# Side-chain replacements in a minibinder against a Nudix hydrolase domain-containing protein

Target sequence: MPKKSAGLLPFRRRGDVLEVLIAHPGGPFWSRKDLGAWSVVKGEYTDEDPRDAARREFTEETGYEPPEELSIELPVITQRGGKIVTVFAVEADFDPASAVSNTFEMEWPPKSGTKTTFPEIDRVEWFSVAEARSKLNAAQVVLLDHLQENVVD

Starting binder sequence: MSLAEEAEKTAKELEKALELSDEEFEKAFRKLKSLLLYRMAKAKSEEEKKEAEEFVDRAHALMVKRDKMIAERQNQ

The predicted pose of the binder on its target:
């Protein structure tokens, strides 16, 4: 059974430049990786409206309240692990320094008996669409094309 | 077999596993990630740290390659 995820992709305009807010995963495996490691803020859901799930996950992982209105549903994508991802784009302007993520625990160091807490997302940042193409998980890059098509006007 | 040799063997198997289903690839990658995290935690010398970092970089490259393969499928 394929797992379903829903995500929220904030965008903003800075002059002629379209920017998006994306997230870097937390934890020791990801701490040294940048290019190809970033993701739309998203999470798994089962029995929810995907738009509601995207909003809930965004708040859980960033602490931000997304605007109520006018998100744009982007075409569905599939990513590694067979995940079906539905992303909603919304015009917004958040201060990345204010983000506060959920946490998870894992035994770290391995076999130490010690539980260490890491954030699910260690940071969010605004990138131009051009920059985001290199930062994002490659399976998600097409979302940037879809976004641009929807905000050309 | 040293930990470095085990990691190298696993990385080579993962490259061949690029033809596996998405679920099978994820399972294989999870095992690789666990091994590499263990080696990062055990590294004490600068040589061991550099070796552990190199293998993590290789694991990331395999993941990126898989992500690109998935993106190519969606463009069809």
């Amino acid at each position: 059974m394929p797992k379903k995820s829903a995500g929220l992709l904030p965008f903003r305009r800075r002059g002629d430049v379209l920017e998006v807010l994306i997230a870097h995963p937390g934890g020791p495996f990801w701490s040294r990786k940048d290019l190809g490691a970033w993701s739309v803020v998203k999470g798994e859901y089962t029995d929810e409206d995907p738009r509601d799930a995207a909003r809930r996950e965004f708040t859980e992982e960033t602490g931000y309240e997304p605007p109520e209105e006018l998100s744009i549903e982007l075409p569905v994508i599939t990513q590694r692990g067979g995940k079906i991802v539905t992303v909603f784009a919304v015009e917004a302007d958040f201060d990345p320094a204010s983000a506060v993520s959920n946490t998870f625990e894992m035994e770290w160091p391995p076999k130490s008996g010690t539980k260490t807490t890491f954030p699910e997302i260690d940071r969010v940042e605004w990138f131009s669409v051009a920059e985001a193409r290199s930062k994002l998980n490659a399976a998600q890059v097409v979302l940037l094309d879809h976004l641009q098509e929807n905000v050309v006007d | 077999m040293s930990l470095a040799e085990e990691a190298e063997k696993t990385a080579k198997e993962l490259e061949k596993a690029l033809e596996l289903s998405d679920e099978e690839f994820e399972k294989a990658f999870r095992k690789l990630k666990s091994l590499l995290l263990y080696r990062m935690a055990k590294a004490k010398s600068e040589e061991e740290k550099k070796e552990a970092e190199e293998f993590v970089d290789r694991a990331h490259a395999l993941m990126v390659k898989r992500d690109k393969m998935i993106a190519e499928r969606q463009n069809q």

The site on this Nudix hydrolase domain-containing protein had a hydrophobic patch at P28, F29 and W30, with the basic R32 and K33 beside it. It extended to W108 through K111, to the stretch from I77 to G81 that presents R80, and to the region around A138. The 76-residue binder faced it with helices 2 and 3.

Every structure and outcome here was computed, and none rests on a binding measurement. Each step altered the parent, meaning the best design up to that point. Replacements always refer to the binder.

## Step 1

With D22E, F25M, L37R and Y38F, the design came out far behind the starting binder in the prediction. In helix 2, D22 had rested against target G81, F25 against R80, L37 against P28, F29 and W108, and Y38 against P110 and K111. The variant could not be placed reliably. Putting a charged arginine among the nonpolar neighbours of position 37 was one plausible cause.

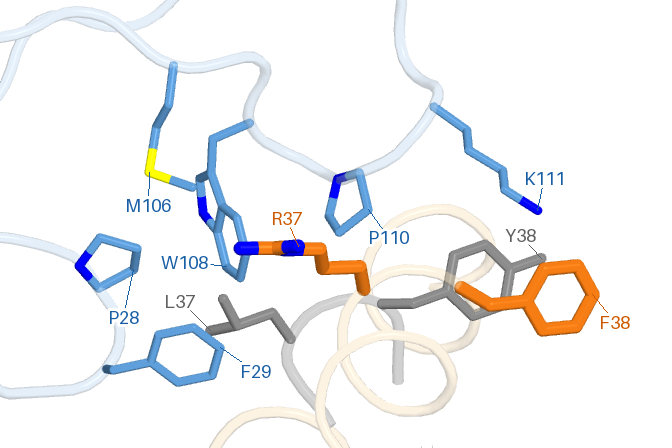
L37R and Y38F near target P28, F29, W108 and P110, with old side chains gray, new ones orange and target residues blue. Each close-up shows one of several predicted models, with close polar atoms joined by dashes; the discussion ignores those that don't recur across predictions.

## Step 2

D22Q, E26A, Y38I and D67L made a much poorer predicted binder, with no dependable binding mode. The parent's E26 and D67 had both formed salt bridges with target R80, one from each helix. Alanine and leucine cannot offset an arginine's charge, which may have mattered more than the changes beside target G81 and P110.

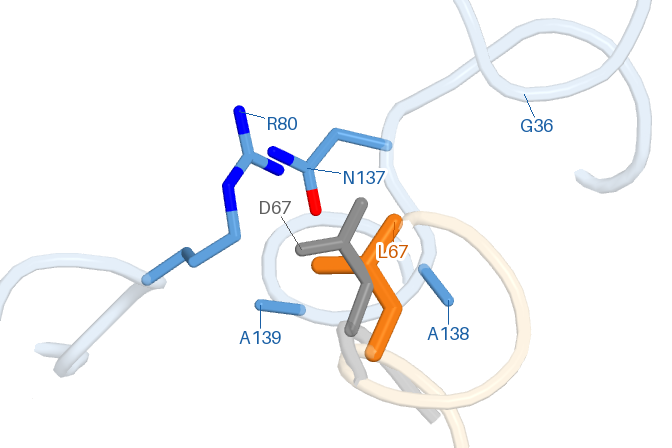
D67L laid onto the parent's pose near target R80, N137 and A138.

## Step 3

The combination of Y38D, H60Y, M63W and D67W also fell far behind in the prediction. In helix 3, H60 and M63 had packed against target W30, while M63 and D67 met R80. Three larger rings may have crowded this face, and a salt bridge partner was removed, but the variant's uncertain placement left the cause open.

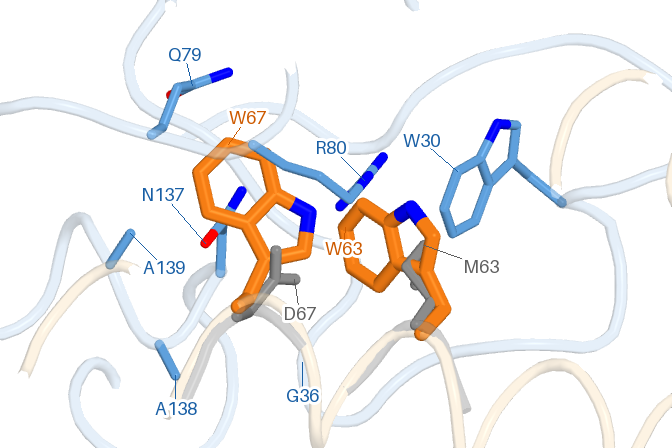
D67W and M63W overlaid on the parent's pose beside target W30, R80 and A138.

## Step 4

V56I and H60F gave a better predicted binder. V56 had only grazed target F29 and R32, whereas the larger isoleucine packed against F29. At position 60, phenylalanine gave up histidine's hydrogen bond to the target F29 backbone, kept the packing with F29, W30 and K33, and reached A37.

Elsewhere, binder D67 gained target N137, while binder E53 and D57 lost their contacts with target R32. Fuller nonpolar coverage of the aromatic patch probably outweighed the polar losses. This design became the parent.

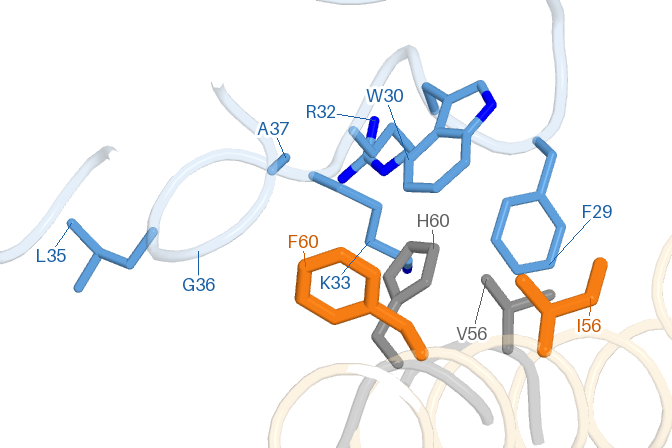
H60F and V56I beside target F29, W30, K33 and A37.

## Step 5

Adding K33I, A41V, D57I and Q74D left the design far behind its new parent in the prediction, and its position on the target was uncertain. Binder K33 had lain against target F29, and A41 against P110. Binder D57 had paired with target K33, a salt bridge that isoleucine cannot make. At position 74, the shorter aspartate lacked the hydrogen-bond donor that glutamine offered to target T78 and A139.

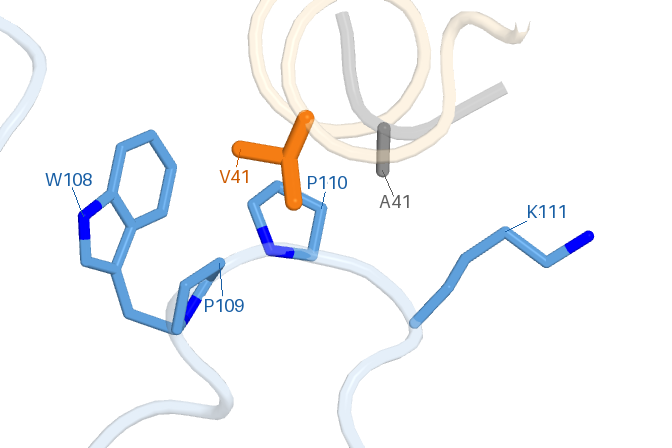
A41V superimposed on the parent's pose near target W108, P109 and P110.

## Step 6

A far poorer predicted binder resulted from F25W, E26K, A59Q and F60Y. E26K turned a salt bridge partner of target R80 into a like charge, just as F25W enlarged the ring beside that arginine. The other two replacements brought polar groups toward target F29. Either repulsion or poorer packing could have contributed, as no trustworthy pose emerged to separate them.

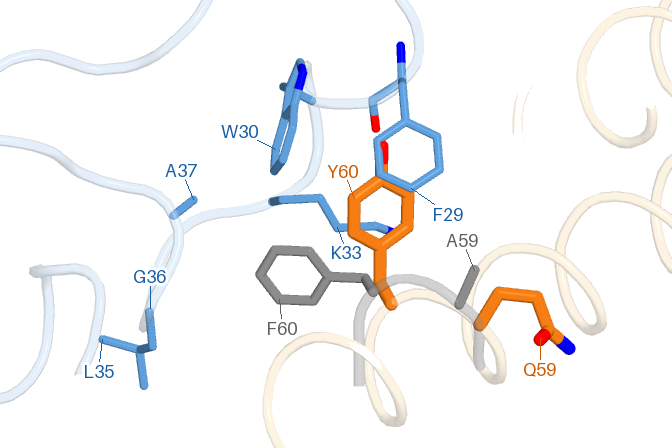
F60Y and A59Q laid onto the parent's pose near target F29, W30 and K33.

## Step 7

T10A, Y38E and Q74N came out ahead in the prediction. Position 10, in helix 1, had no lasting target contact with either residue. Y38 had none in this parent, but E38 packed against target P110 and formed a salt bridge with K111. The shorter N74 kept glutamine's contact with target I77 and its hydrogen bonds to the T78 and A139 backbone, and added another to T78.

Binder R73 also bonded to target T78, binder N75 met V142, and binder A41 reached W108. Better polar pairing at both ends of the site may explain the gain. All three replacements were carried forward.

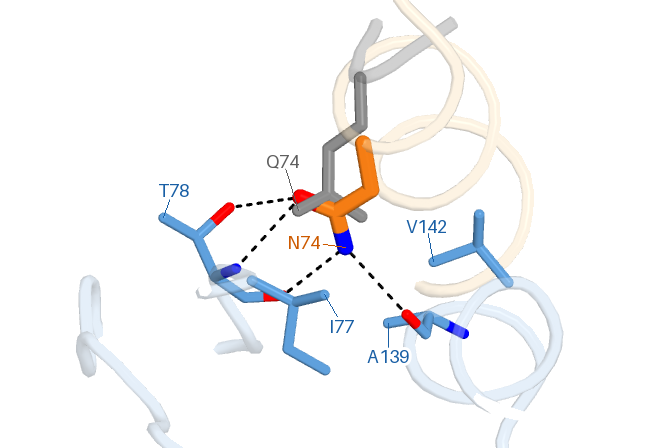
Q74N among target I77, T78, A139 and V142.

## Step 8

F29A, L37W, E38R and N74A produced a much poorer predicted binder that could not be positioned with confidence. Alanines replaced the binder ring that met target F29 and the amide that bonded to target T78. Tryptophan added bulk where L37 had fitted against target P28, F29 and W108, and arginine set a positive charge near target K111. Any of these could have hurt.

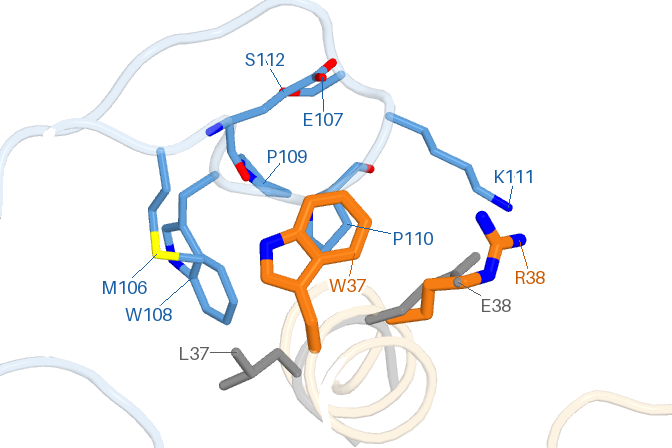
L37W and E38R overlaid on the parent's pose near target W108, P110 and K111.

## Step 9

The prediction put A59V, F60L, A71L and N75L far behind the parent. In helix 3, A59 and A71 had sat against target F29 and A138, F60 against W30, K33 and A37, and N75 against V142. All four new side chains were hydrophobic, yet no reliable complex formed in the model. Shape may have been the problem, with two small residues enlarged and a flat ring removed.

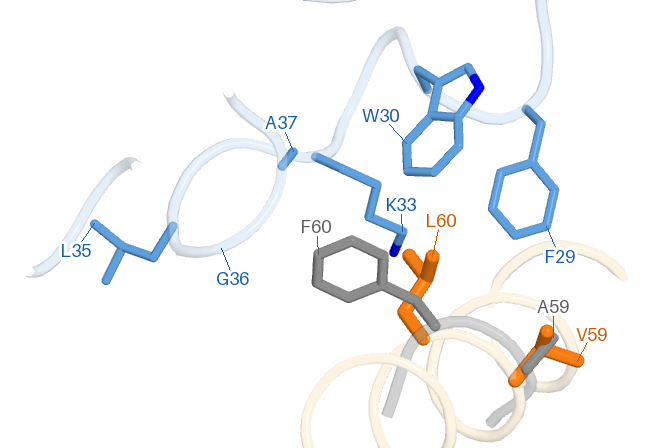
F60L and A59V superimposed on the parent's pose beside target F29, W30 and A37.

## Step 10

L32F with D67N was a far poorer predicted binder, again without a settled pose. L32 had made no persistent target contact, while D67 had touched target N137 and A138 and paired with R80. Asparagine keeps aspartate's size but drops its charge, so the result suggested that the charge mattered. The larger F32 might also have disturbed the binder's own packing.

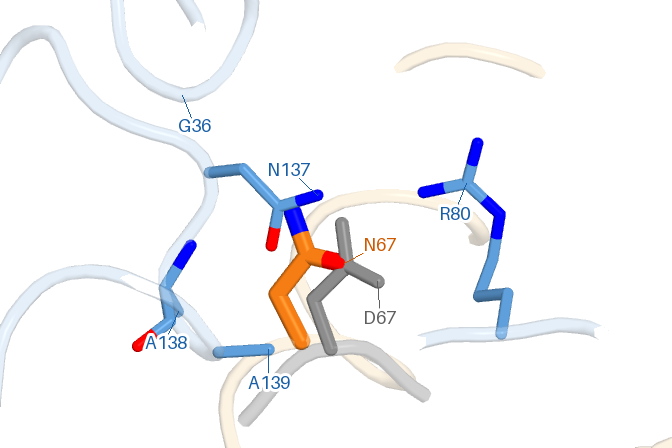
D67N laid onto the parent's pose near target R80, N137 and A138.

## Step 11

M1Q, L36A, R39V and I56V moved the design ahead in the prediction, and it became the parent. Position 1, at the binder's tip, and positions 36 and 39, in helix 2, had no stable target contacts before or after. V56, the starting residue restored, packed against target F29 as isoleucine had. The contacts did not explain the gain, but the extra bulk of I56 appeared dispensable here.

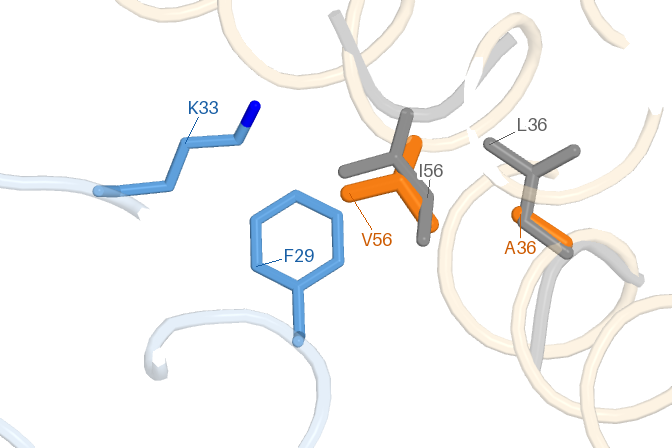
I56V and L36A near target F29 and K33.

## Step 12

Together, D67I and N74F came out far behind in the prediction, with no credible placement. D67 had paired with target R80, and N74 had hydrogen-bonded to target T78 and A139. Neither new side chain can make such interactions, so the polar groups on this part of the target probably lost their partners.

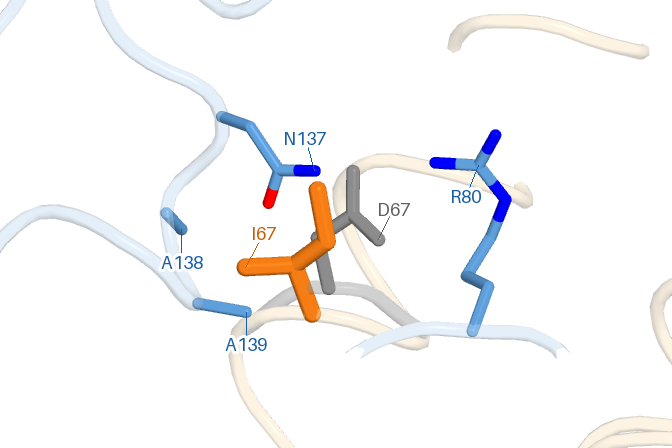
D67I overlaid on the parent's pose beside target R80, N137 and A139.

## Step 13

F25D and A41V yielded a poorer predicted binder. D25 still touched target R80 and added a hydrogen bond to the G81 backbone, but formed no salt bridge. V41 kept alanine's contacts with target W108 and P110 and added P109.

The surrounding interface shifted. Binder E26 and F29 gained packing with target R80, and binder A36 with target F29. Binder F29 left target F29, D22 left target G81, and D67 stopped packing against target R80. The new contacts apparently did not make up for those displaced.

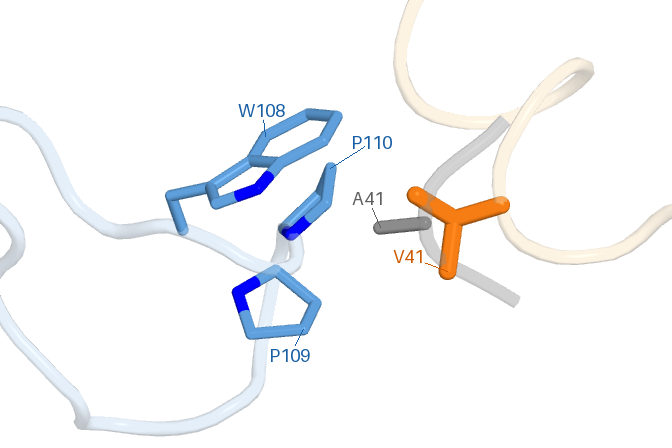
A41V against target W108, P109 and P110.

## Step 14

With F25I, F29M, D57H and R66L, the design was a much poorer predicted binder, and its pose was unresolved. R66 had hardly reached target R80. The likelier costs were the loss of the two helix 2 rings that met target R80 and F29, and of the acid that paired with target K33.

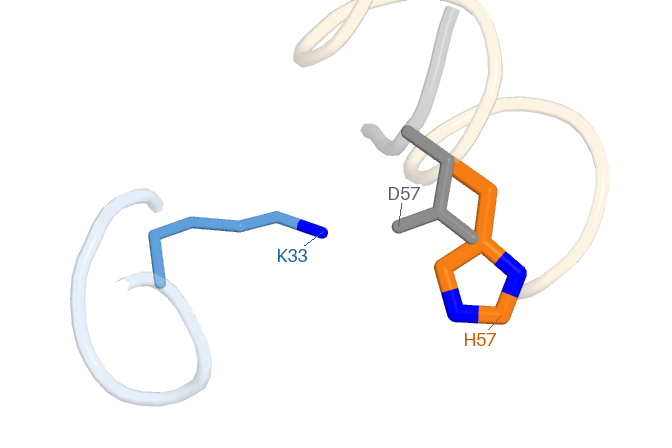
D57H superimposed on the parent's pose next to target K33.

## Step 15

D22Y, E23Q, E26Y and A41G finished far behind in the prediction and gave no dependable pose. The first three stripped acids from the part of helix 2 facing target G81, including E26 with its salt bridge to target R80. Glycine removed the methyl group that had met target W108 and P110, and it also tends to destabilize helices. The separate effects could not be told apart.

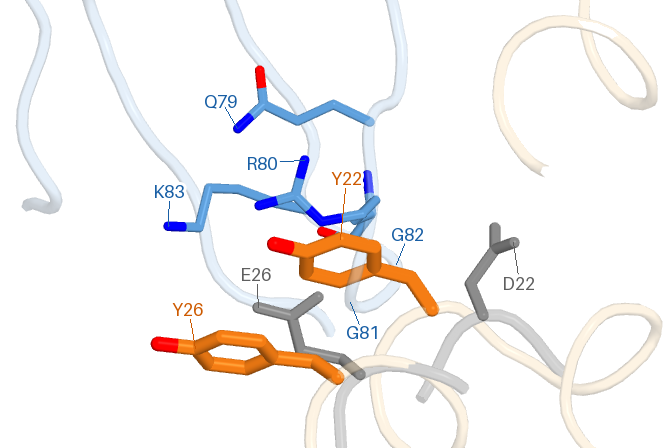
E26Y and D22Y laid onto the parent's pose near target R80, G81 and G82.

## Step 16

F29W and I70Q came out behind the parent in the prediction. Binder W29 packed against target F29, as phenylalanine had. Q70 kept isoleucine's contacts with target Q79 and A139, but exchanged R80 for packing and a backbone hydrogen bond at T78.

Binder A36 gained target F29, but F25 lost target R80, N75 lost target V142, and N74 lost one hydrogen bond to target T78. Glutamine may have competed with N74 while leaving the arginine less well covered.

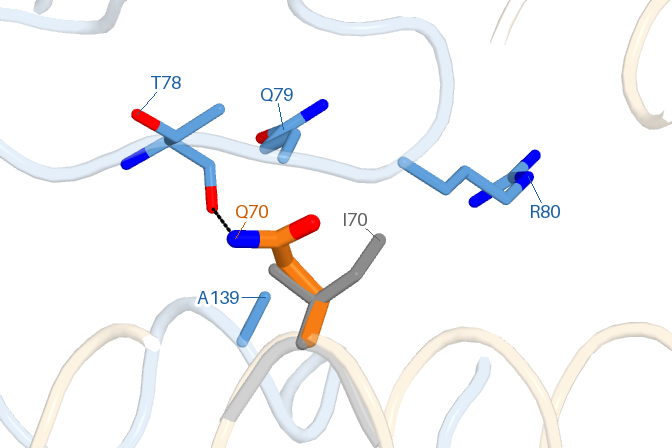
I70Q beside target T78, Q79, R80 and A139.

## Step 17

E38Y and F60H, both returns to starting residues, made a far poorer predicted binder. E38 had no persistent contact in this parent, and tyrosine regained packing with target P110 and K111, although binder A41 lost target W108. H60 kept target W30 and K33 but lost F29 and A37, without recovering its original backbone hydrogen bond. Read with step 4, this pointed to the value of phenylalanine at position 60, though neither step changed it alone.

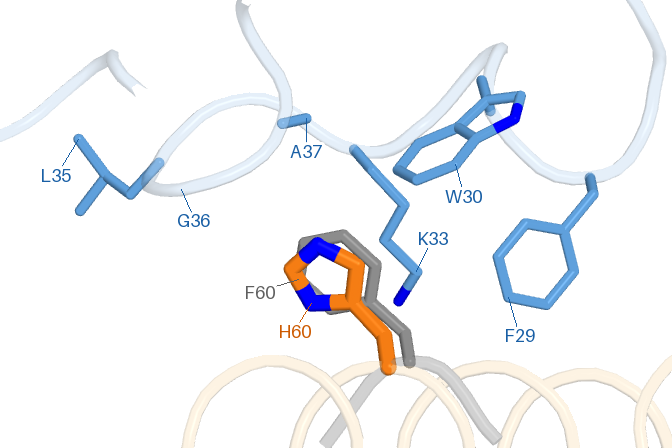
F60H near target F29, W30, K33 and A37.

## Step 18

K33W, K42Q, F60I and D67I left the design far behind in the prediction, with its placement uncertain. K42 had made no lasting target contact. Tryptophan added bulk where binder K33 had met target F29, and the two isoleucines removed the ring beside target W30 and an acid paired with target R80. Those two losses matched the pattern of earlier steps.

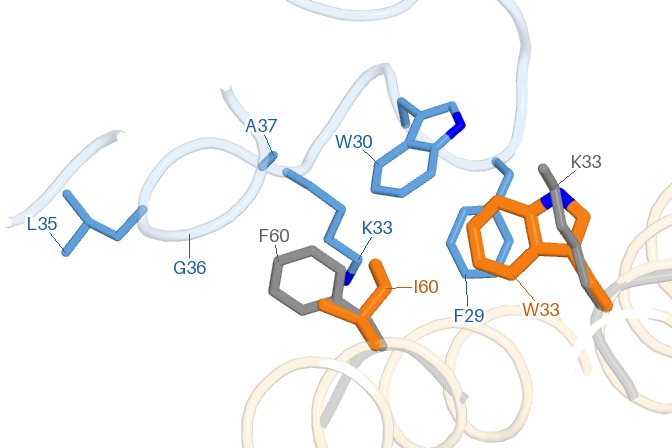
F60I and K33W overlaid on the parent's pose near target F29, W30 and K33.

## The resulting design

The best design came from step 11: QSLAEEAEKAAKELEKALELSDEEFEKAFRKLKSLALEVMAKAKSEEEKKEAEEFVDRAFALMVKRDKMIAERNNQ

It was a far better predicted binder than the start, and its interface was modelled with confidence. It carried M1Q, T10A, L36A, Y38E, R39V, H60F and Q74N, with position 56 back at valine.

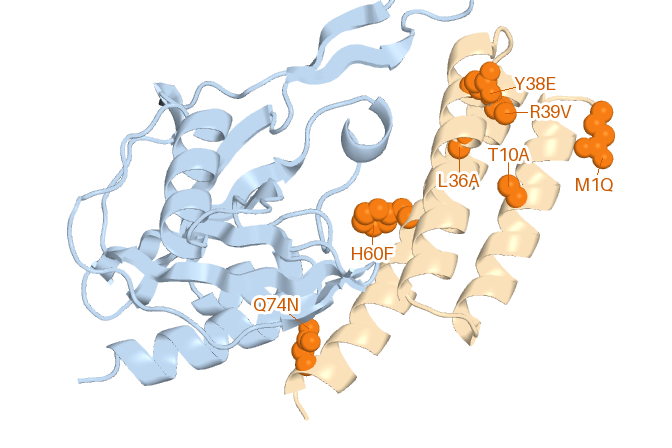
The final complex, with the target pale blue, the binder pale orange and side chains that differ from the start as orange spheres.

## What the predictions favor against this target

At target F29 and W30, the predictions favored nonpolar packing centred on binder F60, supported by binder F29, L37, V56, A59 and M63. Variants that replaced F60 with tyrosine, leucine, isoleucine or histidine all fell far behind. Nearby, the acidic E53 and D57 paired with target K33.

At target R80, they favored two acids, binder E26 and D67, with F25, M63 and I70 packing against the arginine. Every variant that gave up either acid was a much poorer predicted binder. At target T78 and A139, they favored a small hydrogen-bonding amide, N74. Alanines at binder positions 41 and 71 sufficed against target P110 and A138.

The changes to avoid, by these predictions, were removing the acids around target R80, placing positive charges beside the target's basic residues, and adding bulk where the binder already packed closely. Because every step combined replacements, these preferences remain inferences from patterns across the designs.